# Fitting a nanobody to a pilus assembly protein

The surface this nanobody covers is a patch of β-strands, bordered by loops and short stretches of helix, that mixes charged, polar and aromatic side chains. It belongs to a pilus assembly protein from Planctomycetota, and the sequence used may be just one domain. Every structure and binding outcome here is a prediction, with no affinity measurement behind it.

Target: MAVVSPLLFAMLFGIIEYGWVFSVRQTLTTAAREGARLASLPGSSESQVQQRVNEVVGPLGLAGVVRTQLTRSTIDEPTENLRVWVHYGDVTLVGQFFGSTNFNLEAVCSMRKEGMD

Starting nanobody: QVQLQESGGGLEQAGDSLRLSCAASGLTSSNSDAGWFRQAPGKEREFVAYIDWRDGETYYTNSVKGRFTISRDNAKNTVYLQMNSLKPEDTAVYYCARMESRGLINSEGNYDYWGQGTQVTVSS

Co-folded model of the target and the binder:
Amino acid sequence: MAVVSPLLFAMLFGIIEYGWVFSVRQTLTTAAREGARLASLPGSSESQVQQRVNEVVGPLGLAGVVRTQLTRSTIDEPTENLRVWVHYGDVTLVGQFFGSTNFNLEAVCSMRKEGMD
Amino acid sequence: QVQLQESGGGLEQAGDSLRLSCAASGLTSSNSDAGWFRQAPGKEREFVAYIDWRDGETYYTNSVKGRFTISRDNAKNTVYLQMNSLKPEDTAVYYCARMESRGLINSEGNYDYWGQGTQVTVSS
């Protein structure tokens, strides 16, 4: 047990951290897509978009650390842009043992505003 | 008890510059983002600027982009709004706000703490 245990734990924690980060990235991507889709609909409100993002990220416990930025369409840029992100240091399980945690995990989705002719 | 105090408002001429300050007290955590809002006479309060607490990322409403700059001094728990190239339509009561709950950065409903406001008047 003694000679290989530190290596096995490092591999285990690496697999766990990678799987977790992957789950976080997929959840942010889904939240950005679902939020942007909702924002692209006529009459959608900012509170509805935020509620949808919270619903998507809530199962992973991210609602308290996630940030969103909704850039509304204009005449010159008829797209709704939703950016959803977290700071990696706020969500990491063991990432500090593998490197810096001072960066963001984010997803961005843009969708053309519907019905705005 | 979190308290926000704006200062630096006043009467300026179009084209001049003005710097607003917002000092915070009672914050036990440095994890609050900051924003500025303004309310012109007879209008609803509107978003002006936002700054991220940790990385300093900023976002502005389109009407002030390129003219206004939000900044912060974490050591003093103070947020600044540098307003350049002032226009008469910038006349409003300016409020600073802090957001501990994450969410949309340009929605006033997501900001938890507000200051009392400082009047900025821009004459032609």

Residues are numbered sequentially along each chain, not by an antibody scheme. Each mutant is made from, and compared with, the best design so far, called the template.

## Ile105His

Ile105 sits in the nanobody's CDR3 loop. The starting design cannot be placed reliably on the target, so this residue has no known partners.

With histidine there, predicted binding is reduced. The mutant's position is just as uncertain, leaving no contacts to explain why.

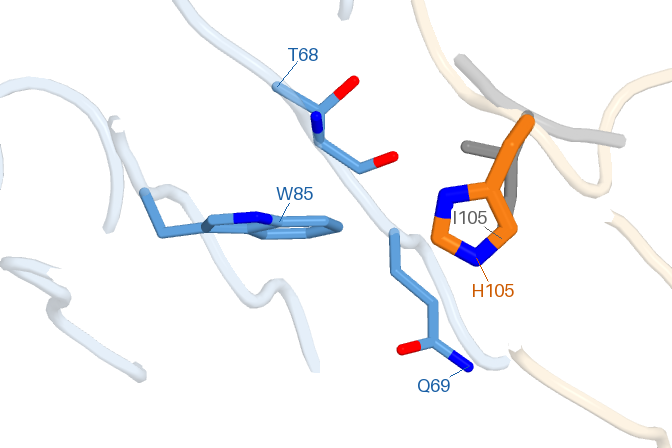
Ile105His near the target's Thr68, Gln69 and Trp85, with the old side chain in gray, the new one in orange and target residues in blue. These views use one predicted model apiece and draw its polar contacts as dashes; a bond that most other predictions lack is treated as absent in the text.

## Tyr50Glu, Arg102Tyr and Gly103Ile

One mutation falls in CDR2 and two in CDR3, again at positions without established contacts.

This mutant ranks worse. It has no dependable binding mode either, and the three effects cannot be separated.

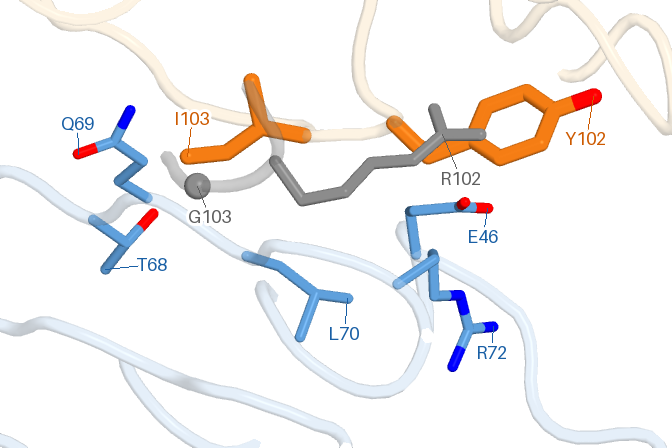
Arg102Tyr and Gly103Ile near the target's Glu46, Thr68, Gln69 and Leu70, with the old binder laid onto the new pose.

## Arg54Phe and Gly103Asp

CDR2 loses a positive charge and CDR3 gains a negative one, both in the still unplaced starting design.

The pair comes out behind in the prediction. No trustworthy interface emerges to suggest a cause.

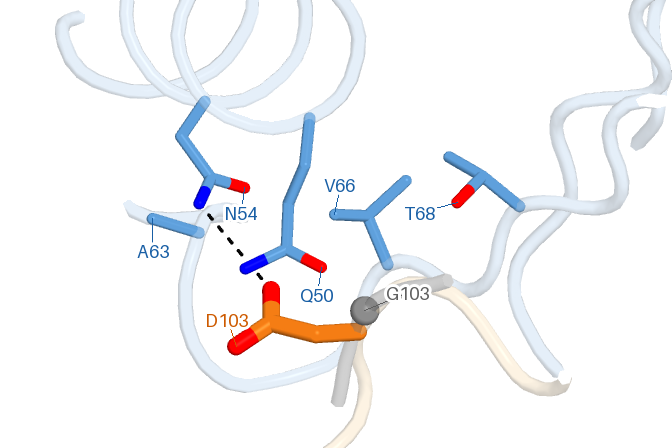
Gly103Asp near the target's Gln50, Val66 and Thr68.

## Ser101Gly and Asn106Arg

These mutations remove one CDR3 side chain and lengthen another. Neither original residue has an identifiable partner.

Predicted binding is greatly improved, and this mutant becomes the template. The nanobody now has a defined position: its Gly101 backbone hydrogen-bonds to the target's Arg67, while its Arg106 grazes the target's Gln69. Between them, Gly103 and Ile105 pair their backbone with the target's at Val66 and Thr68, much as neighboring strands do. Glycine's flexibility may let the loop reach this arrangement, though neither mutation is tested alone.

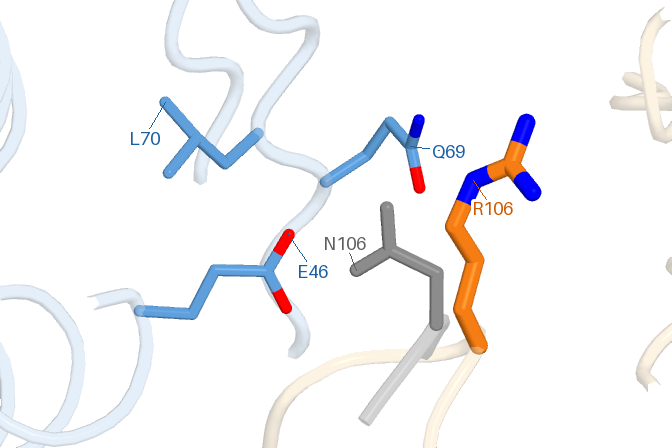
Asn106Arg beside the target's Glu46, Gln69 and Leu70.

## Asn31Asp and Gly109Ser

Asn31, in CDR1, lightly brushes the target's Arg67, His87 and Asp90. Gly109, in CDR3, makes no lasting contact.

The combination is computed to be unfavorable. Asp31 still skims the target's Arg67 and His87 but no longer touches Asp90. Repulsion between the aspartates is plausible, although Ser109 could also disturb CDR3.

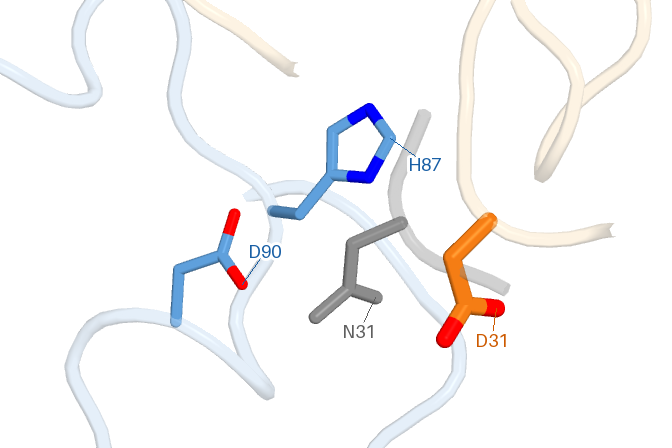
Asn31Asp near the target's His87 and Asp90.

## Met99Ser and Gly101Ser

Both CDR3 residues meet the target's Arg67, Met99 with a glancing touch and Gly101 through its backbone hydrogen bond.

The mutant ranks far worse and loses its defined position. Restoring serine at 101 may restrict the loop, but shortening residue 99 could matter too.

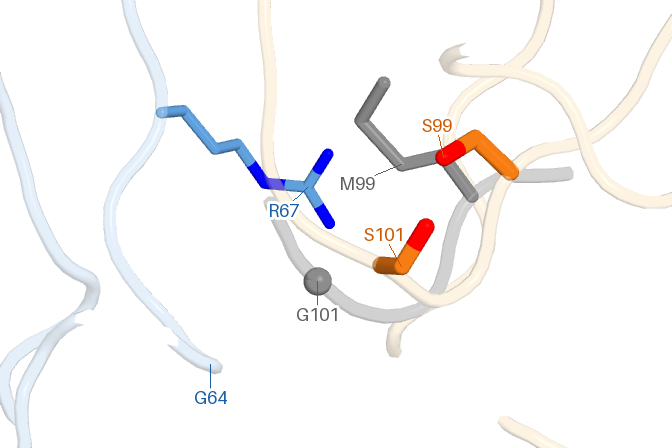
Met99Ser and Gly101Ser near the target's Gly64 and Arg67.

## Asn31Arg and Asp33Glu

In CDR1, Asn31 makes only light contacts. Asp33 lies against the target's Arg67, forms a salt bridge with it, and hydrogen-bonds to the target's His87.

These mutations are expected to reduce affinity sharply, and the nanobody can no longer be placed. Glutamate keeps the charge but may overshoot the salt bridge, while Arg31 would bring positive charge close to the target's Arg67.

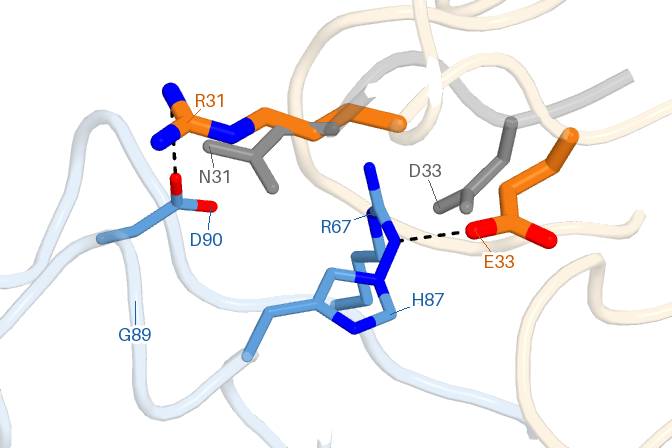
Asn31Arg and Asp33Glu near the target's Arg67, His87 and Asp90.

## Gly101Glu and Gly103Ala

Both CDR3 glycines make backbone hydrogen bonds, Gly101 to the target's Arg67 and Gly103 to its Val66 and Thr68.

The prediction puts this mutant far behind, without a settled binding mode. Where backbones approach this closely, even a methyl group may crowd the fit or disfavor the required bend. Either substitution could be responsible.

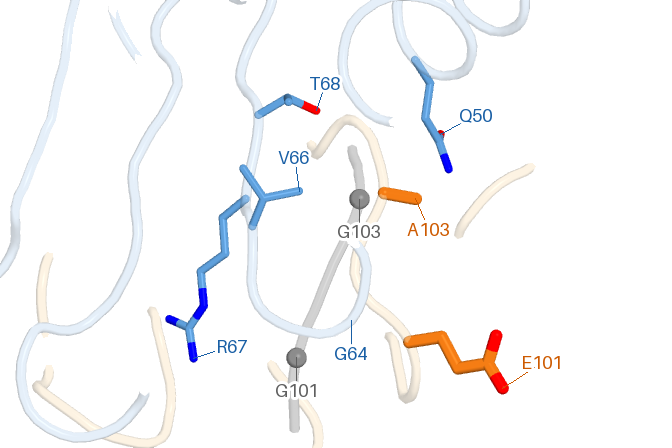
Gly101Glu and Gly103Ala near the target's Val66, Arg67 and Thr68.

## Met99Glu and Gly101Ser

Met99, which just reaches the target's Arg67, becomes acidic. Gly101, hydrogen-bonded to the same arginine, becomes serine.

Predicted binding is greatly reduced, and no reliable complex forms. An acid near arginine looks attractive, but it does not rescue this mutant. Both mutants that restore Ser101 fare badly, which suggests, without proving, that the glycine matters.

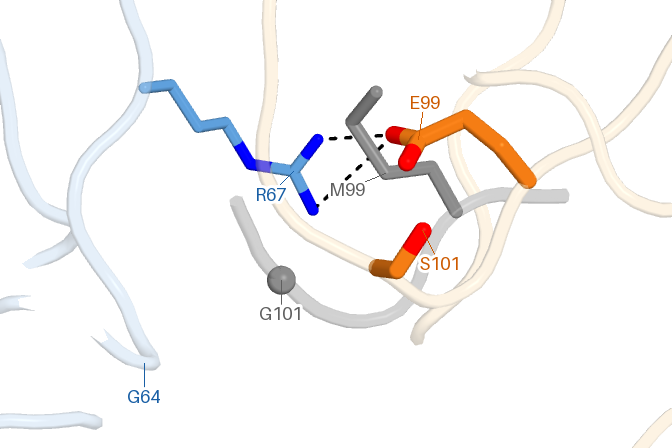
Met99Glu and Gly101Ser near the target's Gly64 and Arg67.

## Ile105Leu

The nanobody's Ile105 pairs its backbone with the target's Thr68 and rests against the target's Gln69 and Trp85.

This conservative swap is computed to be strongly unfavorable, leaving the nanobody's position unresolved. Isoleucine branches right next to the backbone, which suits an extended strand. Leucine, like the earlier histidine, branches farther out and may support the pairing or fill the space less well.

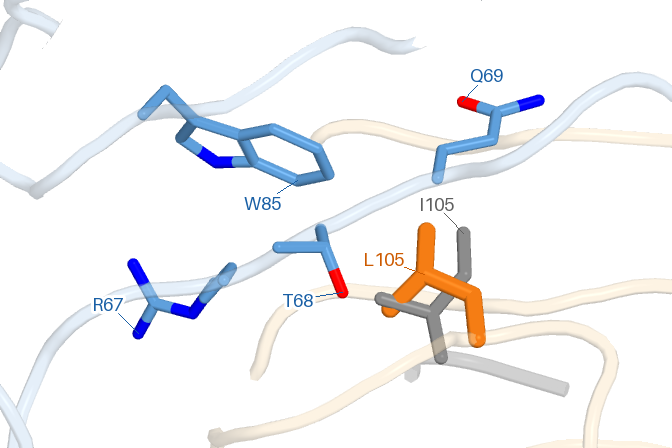
Ile105Leu among the target's Arg67, Thr68, Gln69 and Trp85.

## Asp52Glu, Arg54Tyr and Tyr59Glu

In CDR2, Asp52 hydrogen-bonds to the target's Trp85, His87 and Asn104. Arg54 lies along the target's His87 and Asn102, hydrogen-bonding to the latter. Tyr59 leans on the target's Gln69 and hydrogen-bonds to its Arg83.

The triple mutant ranks far worse, with no dependable placement. Disturbing so much of a polar network at once probably costs too much, but no single mutation can be blamed.

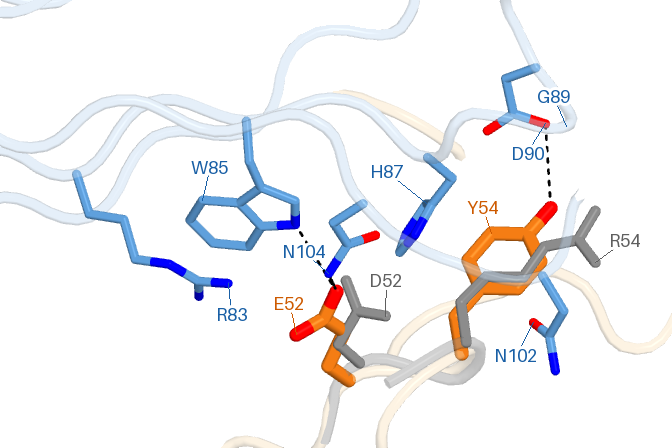
Asp52Glu and Arg54Tyr near the target's Trp85, His87, Asn102 and Asn104.

## Met99Phe

Here CDR3's Met99, in marginal contact with the target's Arg67, becomes aromatic.

The mutation is expected to enhance affinity and joins the template. Phe99 sits firmly against the target's Arg67, where a flat ring could cover the aliphatic stem or attract the positive charge. That apparently outweighs the loss of hydrogen bonds from the nanobody's Asp33 to the target's His87, and from its Leu104 backbone to the target's Thr68.

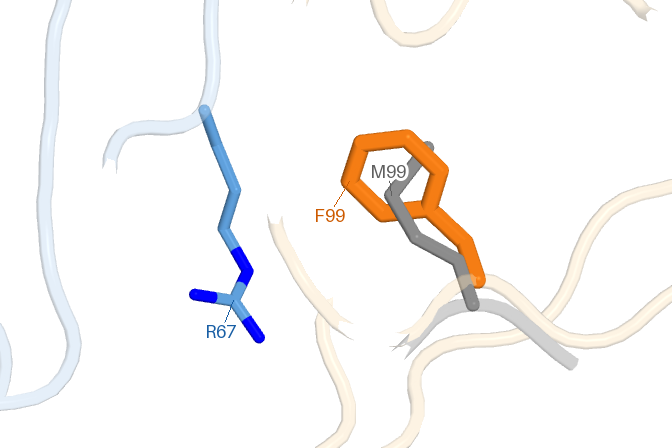
Met99Phe beside the target's Arg67.

## Tyr50Glu and Asp52Ser

In CDR2, Tyr50 rests on the target's Trp85, and Asp52 hydrogen-bonds to the target's Trp85, His87 and Asn104.

This pair comes out far behind in the prediction, and the binding mode is lost. Glutamate is probably a poor substitute for a ring against tryptophan, and serine may be too short to keep aspartate's bonds.

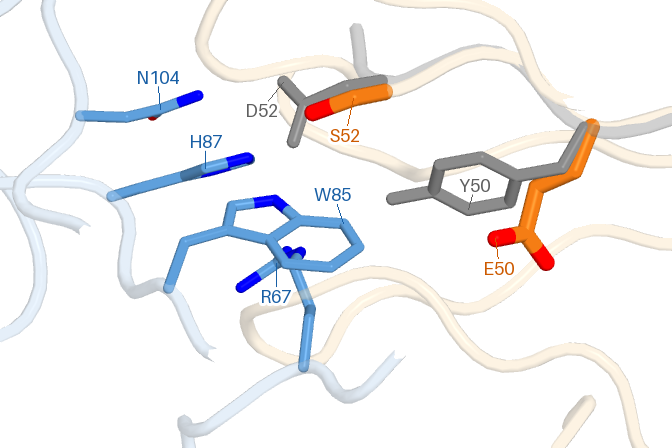
Tyr50Glu and Asp52Ser near the target's Trp85, His87 and Asn104, with the mutant laid onto the earlier design's pose.

## Arg102Tyr

The nanobody's Arg102, in CDR3, lies against Gly64 in a target loop.

Predicted binding drops steeply. Tyr102 actually covers more of that loop, spanning Ala63, Gly64 and Val65, but the nanobody's Asn31 loses a backbone hydrogen bond to the target's Arg67. The ring may shift the nanobody in this template, though the contacts hardly explain so large a drop.

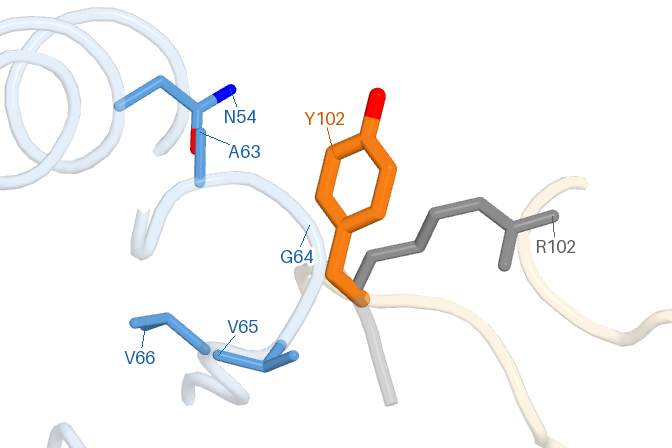
Arg102Tyr beside the target's Ala63, Gly64 and Val65.

## Tyr50Ser, Tyr59Asp and Gly103Arg

The nanobody's Tyr50 contacts the target's Trp85, and its Tyr59 reaches the target's Gln69 and Arg83. Gly103 pairs with the target backbone at Val66 and Thr68.

The combination is computed to be highly unfavorable and cannot be placed with confidence. Lost aromatic contacts and crowding of the backbone pairing are both plausible causes. Every mutant replacing Gly103 has ranked worse, though always with other mutations present.

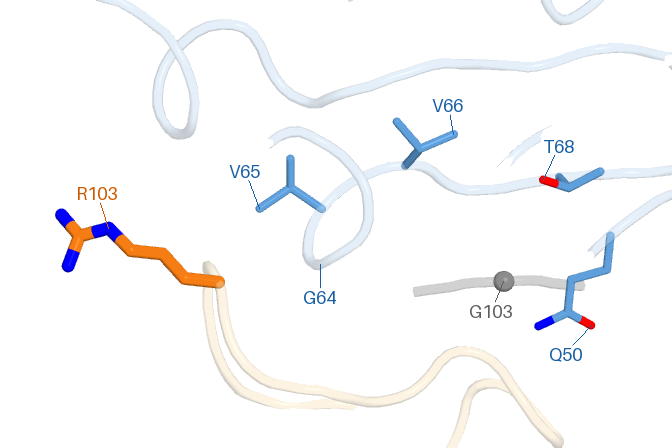
Gly103Arg near the target's Gln50, Val66 and Thr68, with the mutant laid onto the earlier design's pose.

## Asp55Val, Tyr59Ser and Arg102Tyr

In CDR2, Asp55 forms a salt bridge with the target's Arg83 and hydrogen-bonds to its Asn104, while Tyr59 contacts the target's Gln69 and Arg83. In CDR3, Arg102 touches the target's Gly64.

This mutant comes out ahead in the prediction, and all three mutations are kept. Val55 makes a nonpolar contact with the target's Phe103, Ser59 hydrogen-bonds to the target's Gln69, and Tyr102 covers the target's Gly64 and Val65.

The CDR2 network also rearranges. Glu57 takes over the salt bridge to the target's Arg83. Arg54 gains one to the target's Asp90 and trades its packing against the target's Asn102 for a backbone hydrogen bond. Asp52 lets go of the target's Trp85 and His87.

Since Arg102Tyr alone ranks far worse, the CDR2 mutations appear to offset or accommodate it. Their separate contributions are unknown.

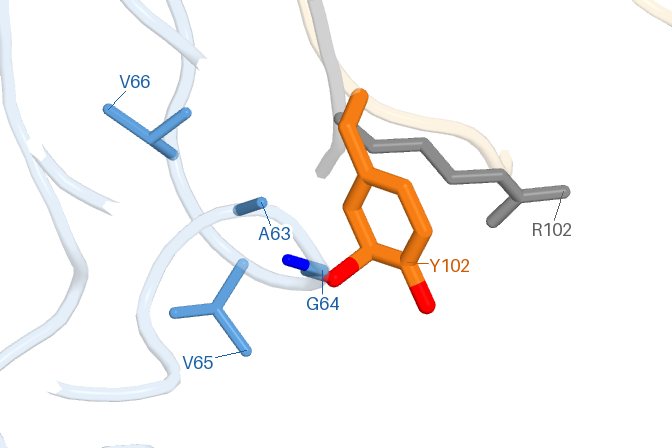
Arg102Tyr, in the triple mutant, beside the target's Gly64 and Val65.

## The resulting nanobody

The best design carries Asp55Val, Tyr59Ser, Met99Phe, Ser101Gly, Arg102Tyr and Asn106Arg. It ranks far better than the start, although its modelled interface is only moderately certain.

Final nanobody: QVQLQESGGGLEQAGDSLRLSCAASGLTSSNSDAGWFRQAPGKEREFVAYIDWRVGETSYTNSVKGRFTISRDNAKNTVYLQMNSLKPEDTAVYYCARFEGYGLIRSEGNYDYWGQGTQVTVSS

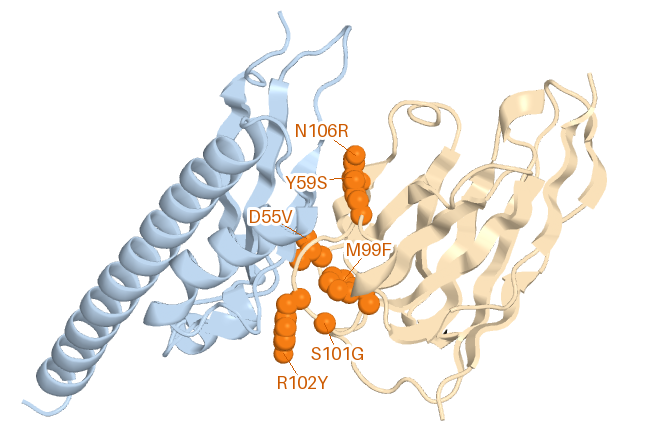
The whole final complex, with the target in pale blue, the nanobody in pale orange and side chains that differ from the start as orange spheres.

## What this target wants

The predictions favor a CDR3 that pairs its backbone with the target's Val66 and Thr68. That goes with glycine at nanobody positions 101 and 103 and β-branched isoleucine at 105. Alongside, the nanobody's Leu104 rests on the target's Glu46, Gln50 and Thr68, and its Arg106 on the target's Gln69. The target's Arg67 is a hub, best met by an aromatic ring at nanobody position 99 and a short acid at 33.

In CDR2, the favored arrangement has aromatic Tyr50 against the target's Trp85, Asp52 bonded to its Asn104, and Arg54 and Glu57 opposite its Asp90 and Arg83. Nonpolar Val55 and small, polar Ser59 are favored as a set with Tyr102.

The predictions argue against Tyr102 without those companions, leucine at 105, and combinations that add side chains at 101 or 103, remove Tyr50, resize Asp33 or Asp52, or put a charge at 31.